Mutations in a minibinder against an SCP2 domain-containing protein

Target (Chloroflexota bacterium): MSDSEAASAAQTGRQTTQQLVRNELRRRLAEEALTAAAEQVEALLREAALELRPFPPFPGAFFTMGVEVEPDGVRDKNIGCVIVTEEGTLRELQLSFDDEGPAAFLGANDPVSMRDETLAELGDVSAQDRLTLAMNGLDAVSDLLENQPQ

Starting binder: MSEEELSRRERQAQRRFFRAVIRLHRAIPEAFPPDDPEGAELLRVLEEELFRDFAETIFEIREEYERENQ

Here is the predicted structure of the unmutated complex.
Amino acid sequence: MSDSEAASAAQTGRQTTQQLVRNELRRRLAEEALTAAAEQVEALLREAALELRPFPPFPGAFFTMGVEVEPDGVRDKNIGCVIVTEEGTLRELQLSFDDEGPAAFLGANDPVSMRDETLAELGDVSAQDRLTLAMNGLDAVSDLLENQPQ
Amino acid sequence: MSEEELSRRERQAQRRFFRAVIRLHRAIPEAFPPDDPEGAELLRVLEEELFRDFAETIFEIREEYERENQ
């Protein structure tokens, strides 16, 4: 390899590395913008949820008040059942069985006594999905507010 | 099956259950008068069946995980 060819290869390597750095910076700035937007929408959602009185029971839950957040547009296929709580926060509604587990439930005479409902913080959610969930939650609460009797 | 895949499958089963229940809660009031006892009993029975199906699904997923991780 001549000295000229070696210098050209080194310059190409530096240009590729510089492009990788620029791309990473752009991704970080985009994520920061989406996070800021999500936080603003979440604040609006909290305000809207506080206006919703009485706050509805979540359909099919025995113990939980909540508004379903539709998963439309969410990219993470592992997102569970997301709700807006009475306090206006986004949480995952989780169903579990008490200490006996599902086998004991399947043999039980009273399945309600074997059911446990908990609200978990959302896990690692991308900034984009966080914004989508907040927007869908705001839409759901807004629809309910529009249909409230006066 | 990994723990991550176990969690994914259980949360997916849970999501399917809740969406089915939500559809049921919307459909019964369209088919029955308000506060109709037959509509209420049908809702209760069908919701219980959905929850049993969910429990069976969770049991099967956990059995598969246990077998693969002996």

The site combined target strands and loops. Binder helix 1 lay across target F58, P59, C81, L93 and L95, with acidic E68 and E92 nearby, while helix 2 met target L95, F97, F105 and L106. All structures were computer models, and effects on binding were predicted from them rather than measured. Each mutant was made from, and compared with, the best design so far, called the incumbent.

1. F17Y altered a helix 1 residue that rested on target L95. The mutant was predicted to bind about as tightly as the incumbent. Y17 kept that contact and hydrogen-bonded to the target G60 backbone, apparently for little net gain. The starting design remained the incumbent.

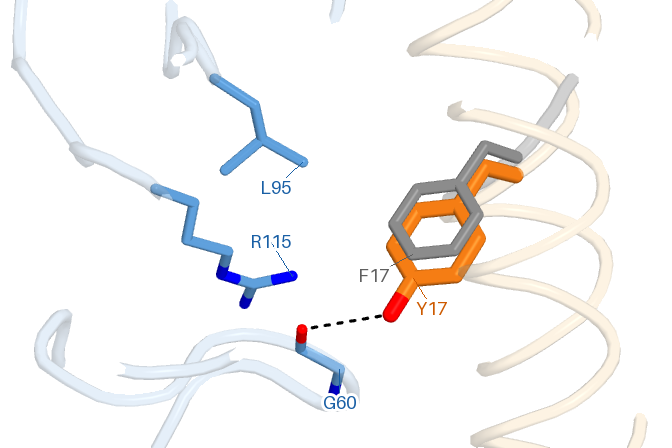
F17Y beside target G60, L95 and R115, with the old side chain gray, the new one orange and target residues blue. Throughout, dashed lines are the polar contacts of just the one model drawn; the discussion ignores those that don't recur across predictions.

2. F17Y/V21Q/A55L changed residues touching, respectively, target L95, target P59, and target F97, F105 and L106. The mutant showed better predicted binding and became the incumbent. Y17, Q21 and binder F18 all met target G60, while L55 lay against target F97 and F105. Since F17Y alone had been neutral, the gain probably required one or both of the other mutations, perhaps through closer coverage of the G60 loop.

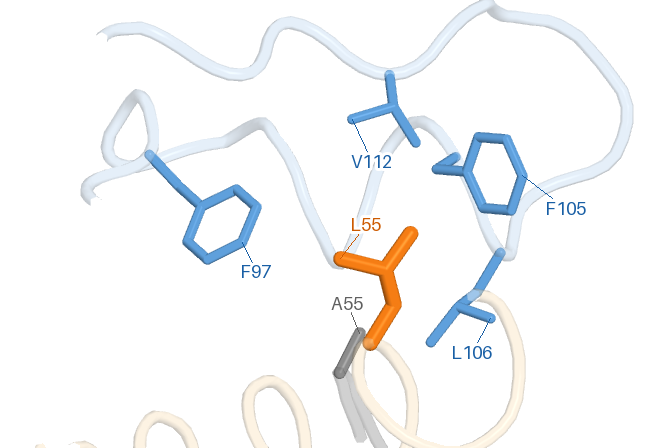
A55L with target F97, F105, L106 and V112.

3. Q21N/F59Y shortened the amide beside target P59 and G60 and added a hydroxyl to the helix 2 ring touching target P102, A103 and L106. The pair left predicted affinity essentially as it was and was not retained. N21 preserved the loop contacts and Y59 kept only target P102, suggesting some tolerance for similar side chains.

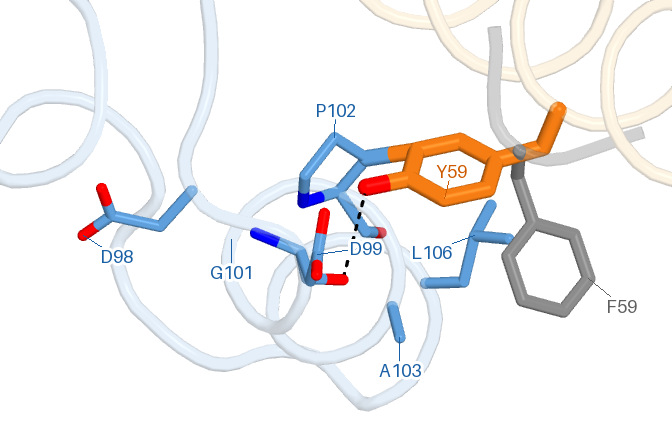
F59Y with target D98, D99, G101, P102, A103 and L106.

4. Q21V/P29R/L55A restored the starting residues at position 21, beside target P59 and G60, and position 55, beside target F97 and F105. It also replaced a proline with no consistent target contact. The combination was computed to reduce affinity and was dropped. V21 only grazed the loop, binder Y17 and F18 drew away from target G60, and R29 found no lasting partner. This supported a role for Q21, L55 or both, although P29R could have contributed.

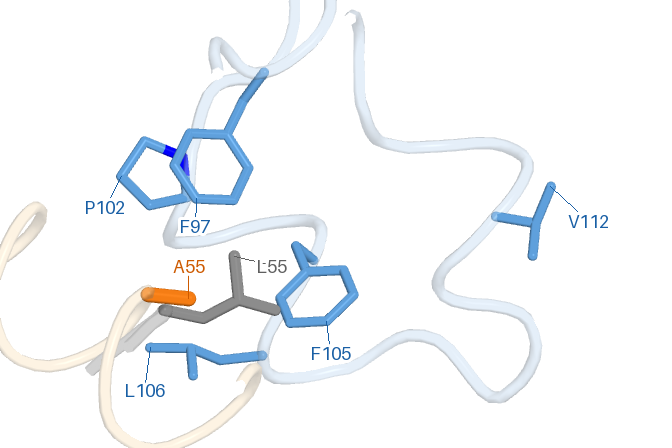
L55A with target F97, P102, F105, L106 and V112.

5. F51R replaced a helix 2 ring lying against target F62 and M114. The modelled association was weaker than the incumbent's, and the mutant was discarded. R51 touched target F62 and F105 but lost M114. A flexible, charged side chain probably suited this hydrophobic patch less well than an aromatic ring.

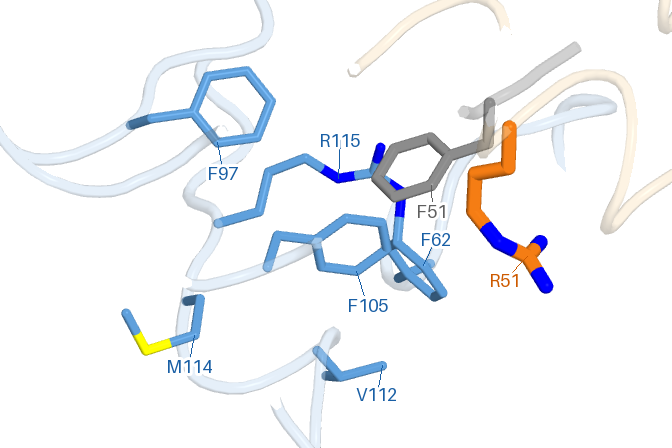
F51R with target F62, F97, F105, V112, M114 and R115.

6. F54L reduced the size of a helix 2 residue contacting target L95 and F97. With it installed, the design was predicted to be a superior binder and became the incumbent. L54 only brushed those residues, so its own contacts did not explain the gain. The smaller side chain may have let the binder settle differently: binder F51 reached target F97, Q12 hydrogen-bonded to the target I79 backbone, and R19 paired with target E68.

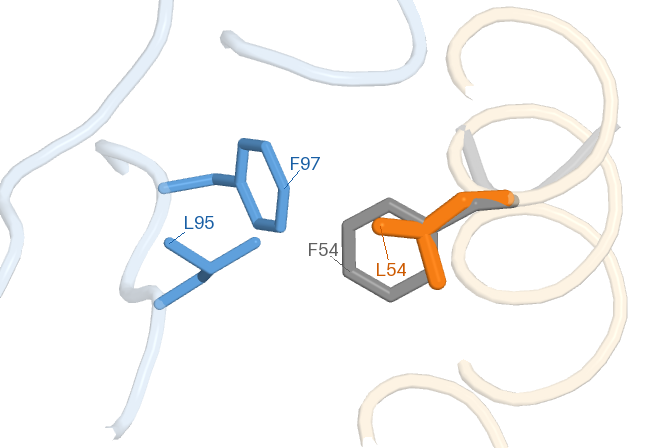
F54L with target L95 and F97.

7. Q12E/F18L/I58L changed three binder residues. Q12 had hydrogen-bonded to the backbone of target K77 and I79; F18 had occupied a pocket of target F58, G60, A61, C81, L93 and L95; and I58 had touched target F97 and P102. The mutant was predicted to bind far less tightly and was rejected. E12 had no persistent partner, L18 reached only target C81 and L93, and L58 kept its contacts. An underfilled pocket and lost hydrogen bonds were both plausible causes.

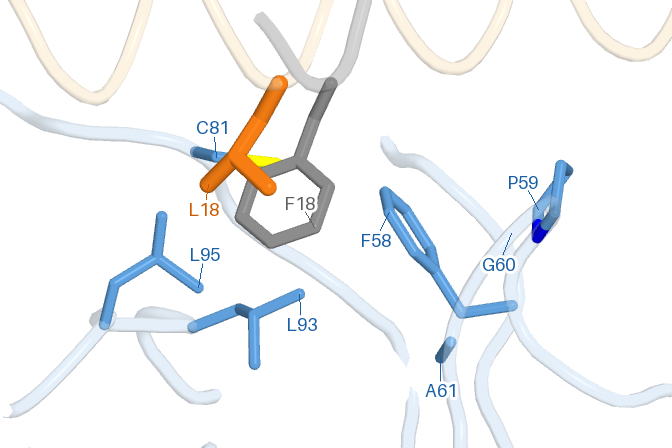
F18L with target F58, P59, G60, A61, C81, L93 and L95.

8. R8M/R52K/R62K replaced three binder arginines. R8 had rested on target N78, R52 had grazed target F105 and L106, and R62 had lightly touched target F97, D98, D99 and P102. The mutant showed poorer predicted binding and was set aside. M8 still met target N78, while K52 and K62 met target P111 and P102, respectively. Binder Y17 and F18 lost target G60, which may have mattered, but the local contacts offered no clear explanation.

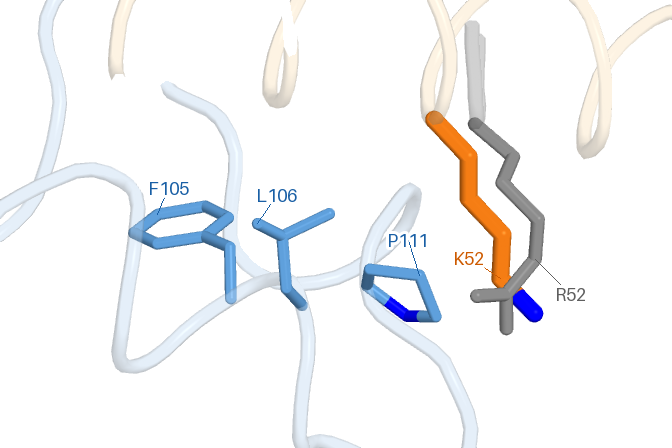
R52K with target F105, L106 and P111.

9. F51W enlarged the ring that by then touched target F97, M114 and R115. It improved predicted affinity, and the mutant became the incumbent. W51 spanned target F62, L95, F97 and M114, and binder R52 gained a salt bridge to target D110. The broad indole probably covered this hydrophobic patch more fully, consistent with the earlier result for arginine.

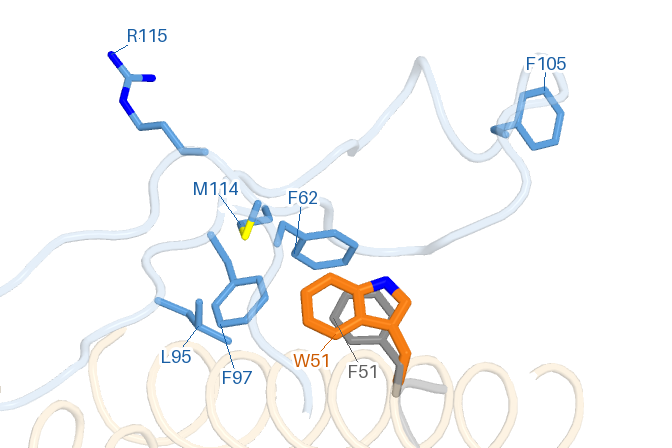
F51W with target F62, L95, F97, F105, M114 and R115.

10. R11A/L54R changed the binder arginine paired with target E92 and the leucine resting on target F97. The pair was computed to reduce affinity sharply and was not kept. The binder could not be placed reliably, so new contacts could not be assigned. Losing a salt bridge or putting a charge against a hydrophobic surface could each have been responsible.

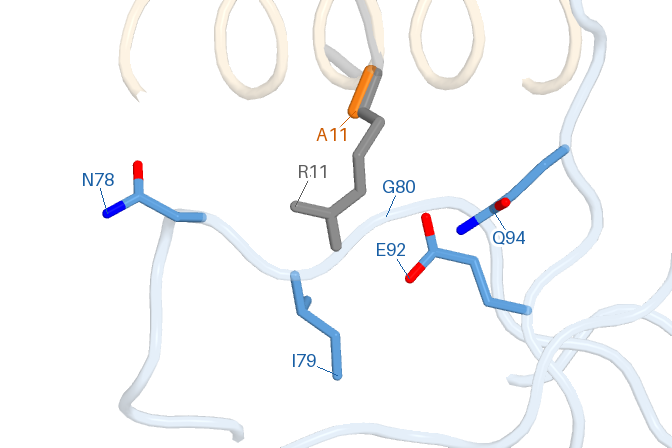
R11A overlaid on the incumbent's pose, with target N78, I79, G80, E92 and Q94.

11. F59V shrank a binder residue that now lay against target P111 and V112. The modelled association was weaker, and the incumbent stood. V59 touched only target P102, and binder W51 lost target F62, L95 and M114. Given that tyrosine had been tolerated alongside Q21N, a large ring here may have helped seat helix 2.

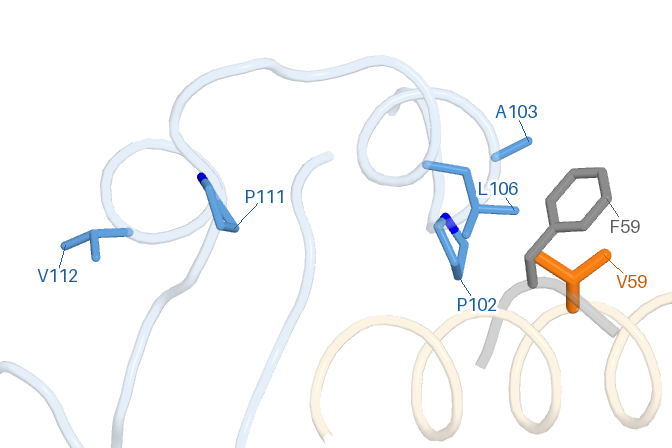
F59V with target P102, A103, L106, P111 and V112.

12. R15Q/R19K changed two helix 1 arginines. R15 had lain along target P71, I79 and G80, hydrogen-bonding to the I79 backbone, and R19 had touched target P71 and paired with E68. The design was predicted to be a far inferior binder and was discarded. Q15 kept the hydrogen bond and target G80, but K19 had no regular contact. Positive charge at position 19 was thus not enough, and arginine's reach and multiple hydrogen-bond donors probably mattered at one or both positions.

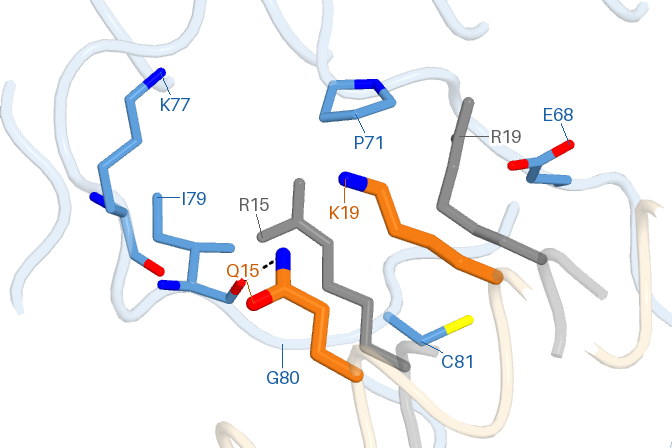
R15Q/R19K with target E68, P71, K77, I79, G80 and C81.

13. In Q14V/I22L/H25M, the original binder Q14 had hydrogen-bonded to the target L95 backbone, I22 had touched target F58, P59 and E68, and H25 had rested on target P59. The mutant was predicted to bind much less tightly and was dropped. V14 still touched target L95 but could not form a side-chain hydrogen bond, L22 lost target F58, and M25 stayed on P59. Binder Y17 also lost target G60. The missing bond to the strand was a plausible cause, though it was not isolated.

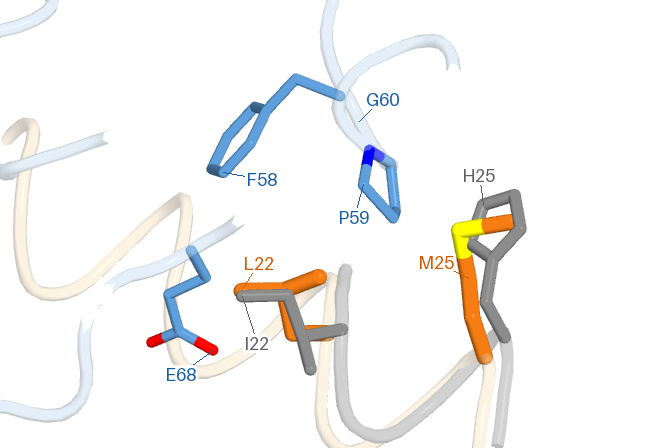
I22L/H25M with target F58, P59, G60 and E68.

14. F18E/I58F replaced the binder ring in the pocket between target F58 and L95, and enlarged the residue touching target F97 and V112. The mutant showed far poorer predicted binding and was rejected. No dependable binding mode emerged. Burying a carboxylate in a hydrophobic pocket would probably have been costly, although crowding at binder position 58 could not be excluded.

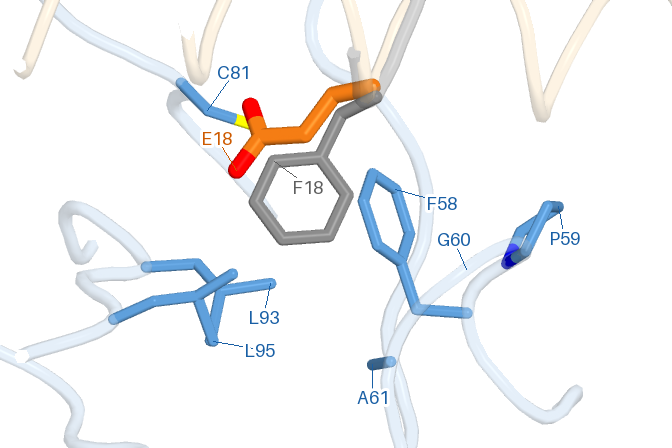
F18E overlaid on the incumbent's pose, with target F58, P59, G60, A61, C81, L93 and L95.

15. F18Y added only a hydroxyl to the ring enclosed by target F58, G60, A61, C81, L93 and L95. It greatly weakened predicted affinity and was not retained. Y18 lost target G60 and A61 and gained no hydrogen bond, while binder Y17 and Q21 also lost loop contacts. This single mutation suggested that the pocket had little room for extra bulk or polarity.

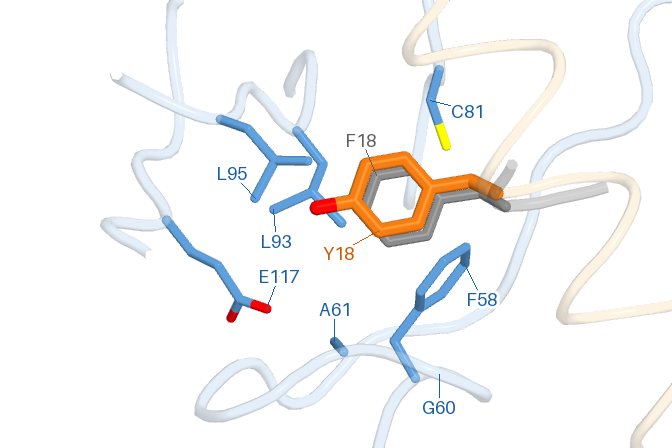
F18Y with target F58, G60, A61, C81, L93, L95 and E117.

16. R8Y/F18R changed the residue resting on target N78 and the same pocket phenylalanine. The pair was computed to reduce affinity severely, leaving the incumbent in place. Y8 touched target K77 and N78. R18 formed a salt bridge with target E117, but sat near positively charged target R115 and lost G60, A61 and L95. The new ion pair probably could not compensate for the lost ring.

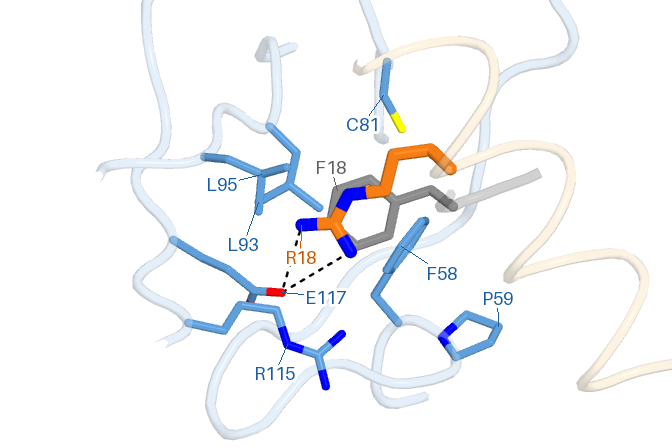
F18R with target F58, P59, C81, L93, L95, R115 and E117.

17. Q12L/I22V replaced the glutamine hydrogen-bonded to the backbone of target N78 and I79, and trimmed the isoleucine touching target F58, P59 and E68. The modelled association was stronger, and the mutant became the incumbent. L12 rested on target N78, and V22 kept the isoleucine's partners. Binder R15 gained a hydrogen bond to the target K77 backbone, and R23 paired with target E68. Helix 1 may have seated more favorably, but neither mutation could be credited separately.

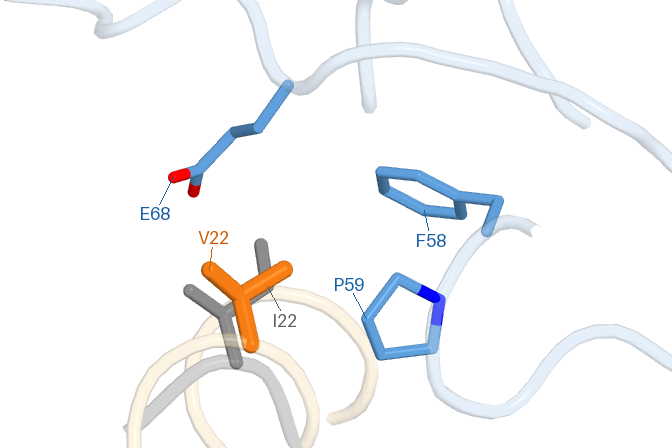
I22V with target F58, P59 and E68.

This last incumbent was the best design overall and carried Q12L/F17Y/V21Q/I22V/F51W/F54L/A55L. Its interface was modelled with confidence, and it was predicted to bind far better than the starting design.

Final binder: MSEEELSRRERLAQRRYFRAQVRLHRAIPEAFPPDDPEGAELLRVLEEELWRDLLETIFEIREEYERENQ

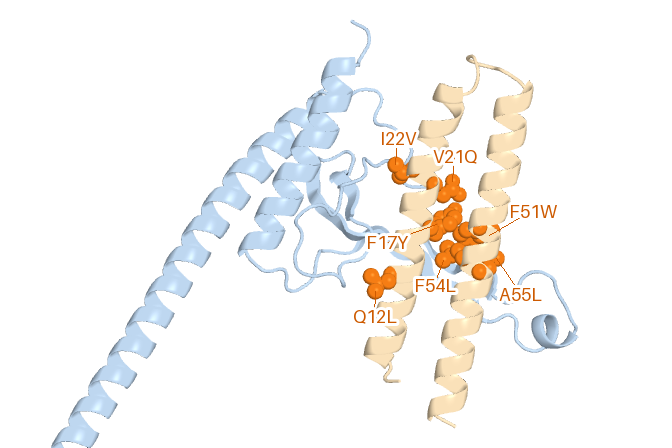
The final complex, with the target pale blue, the binder pale orange and side chains that differ from the start as orange spheres.

On helix 1, the predictions favored phenylalanine at position 18, filling the pocket of target F58, G60, A61, C81, L93 and L95. The best design flanked it with Y17, Q21 and V22 along the target F58–G60 loop. Its polar contacts included binder Q14 and R15 with the target backbone, R11 with target E92, and R19, R23 and R26 with the acidic patch around target E68. Support for these residues came from combined mutations or modelled contacts alone.

On helix 2, the predictions favored tryptophan at position 51 across target F62, L95, F97 and M114, leucine over phenylalanine at 54, and a large aromatic ring at 59. Binder L55 and I58 completed the hydrophobic cover of target F97. The predictions argued against charge at 51, valine at 59, and combinations that removed the helix 1 arginines or Q14. Most consistently, they argued against replacing binder F18, even with tyrosine.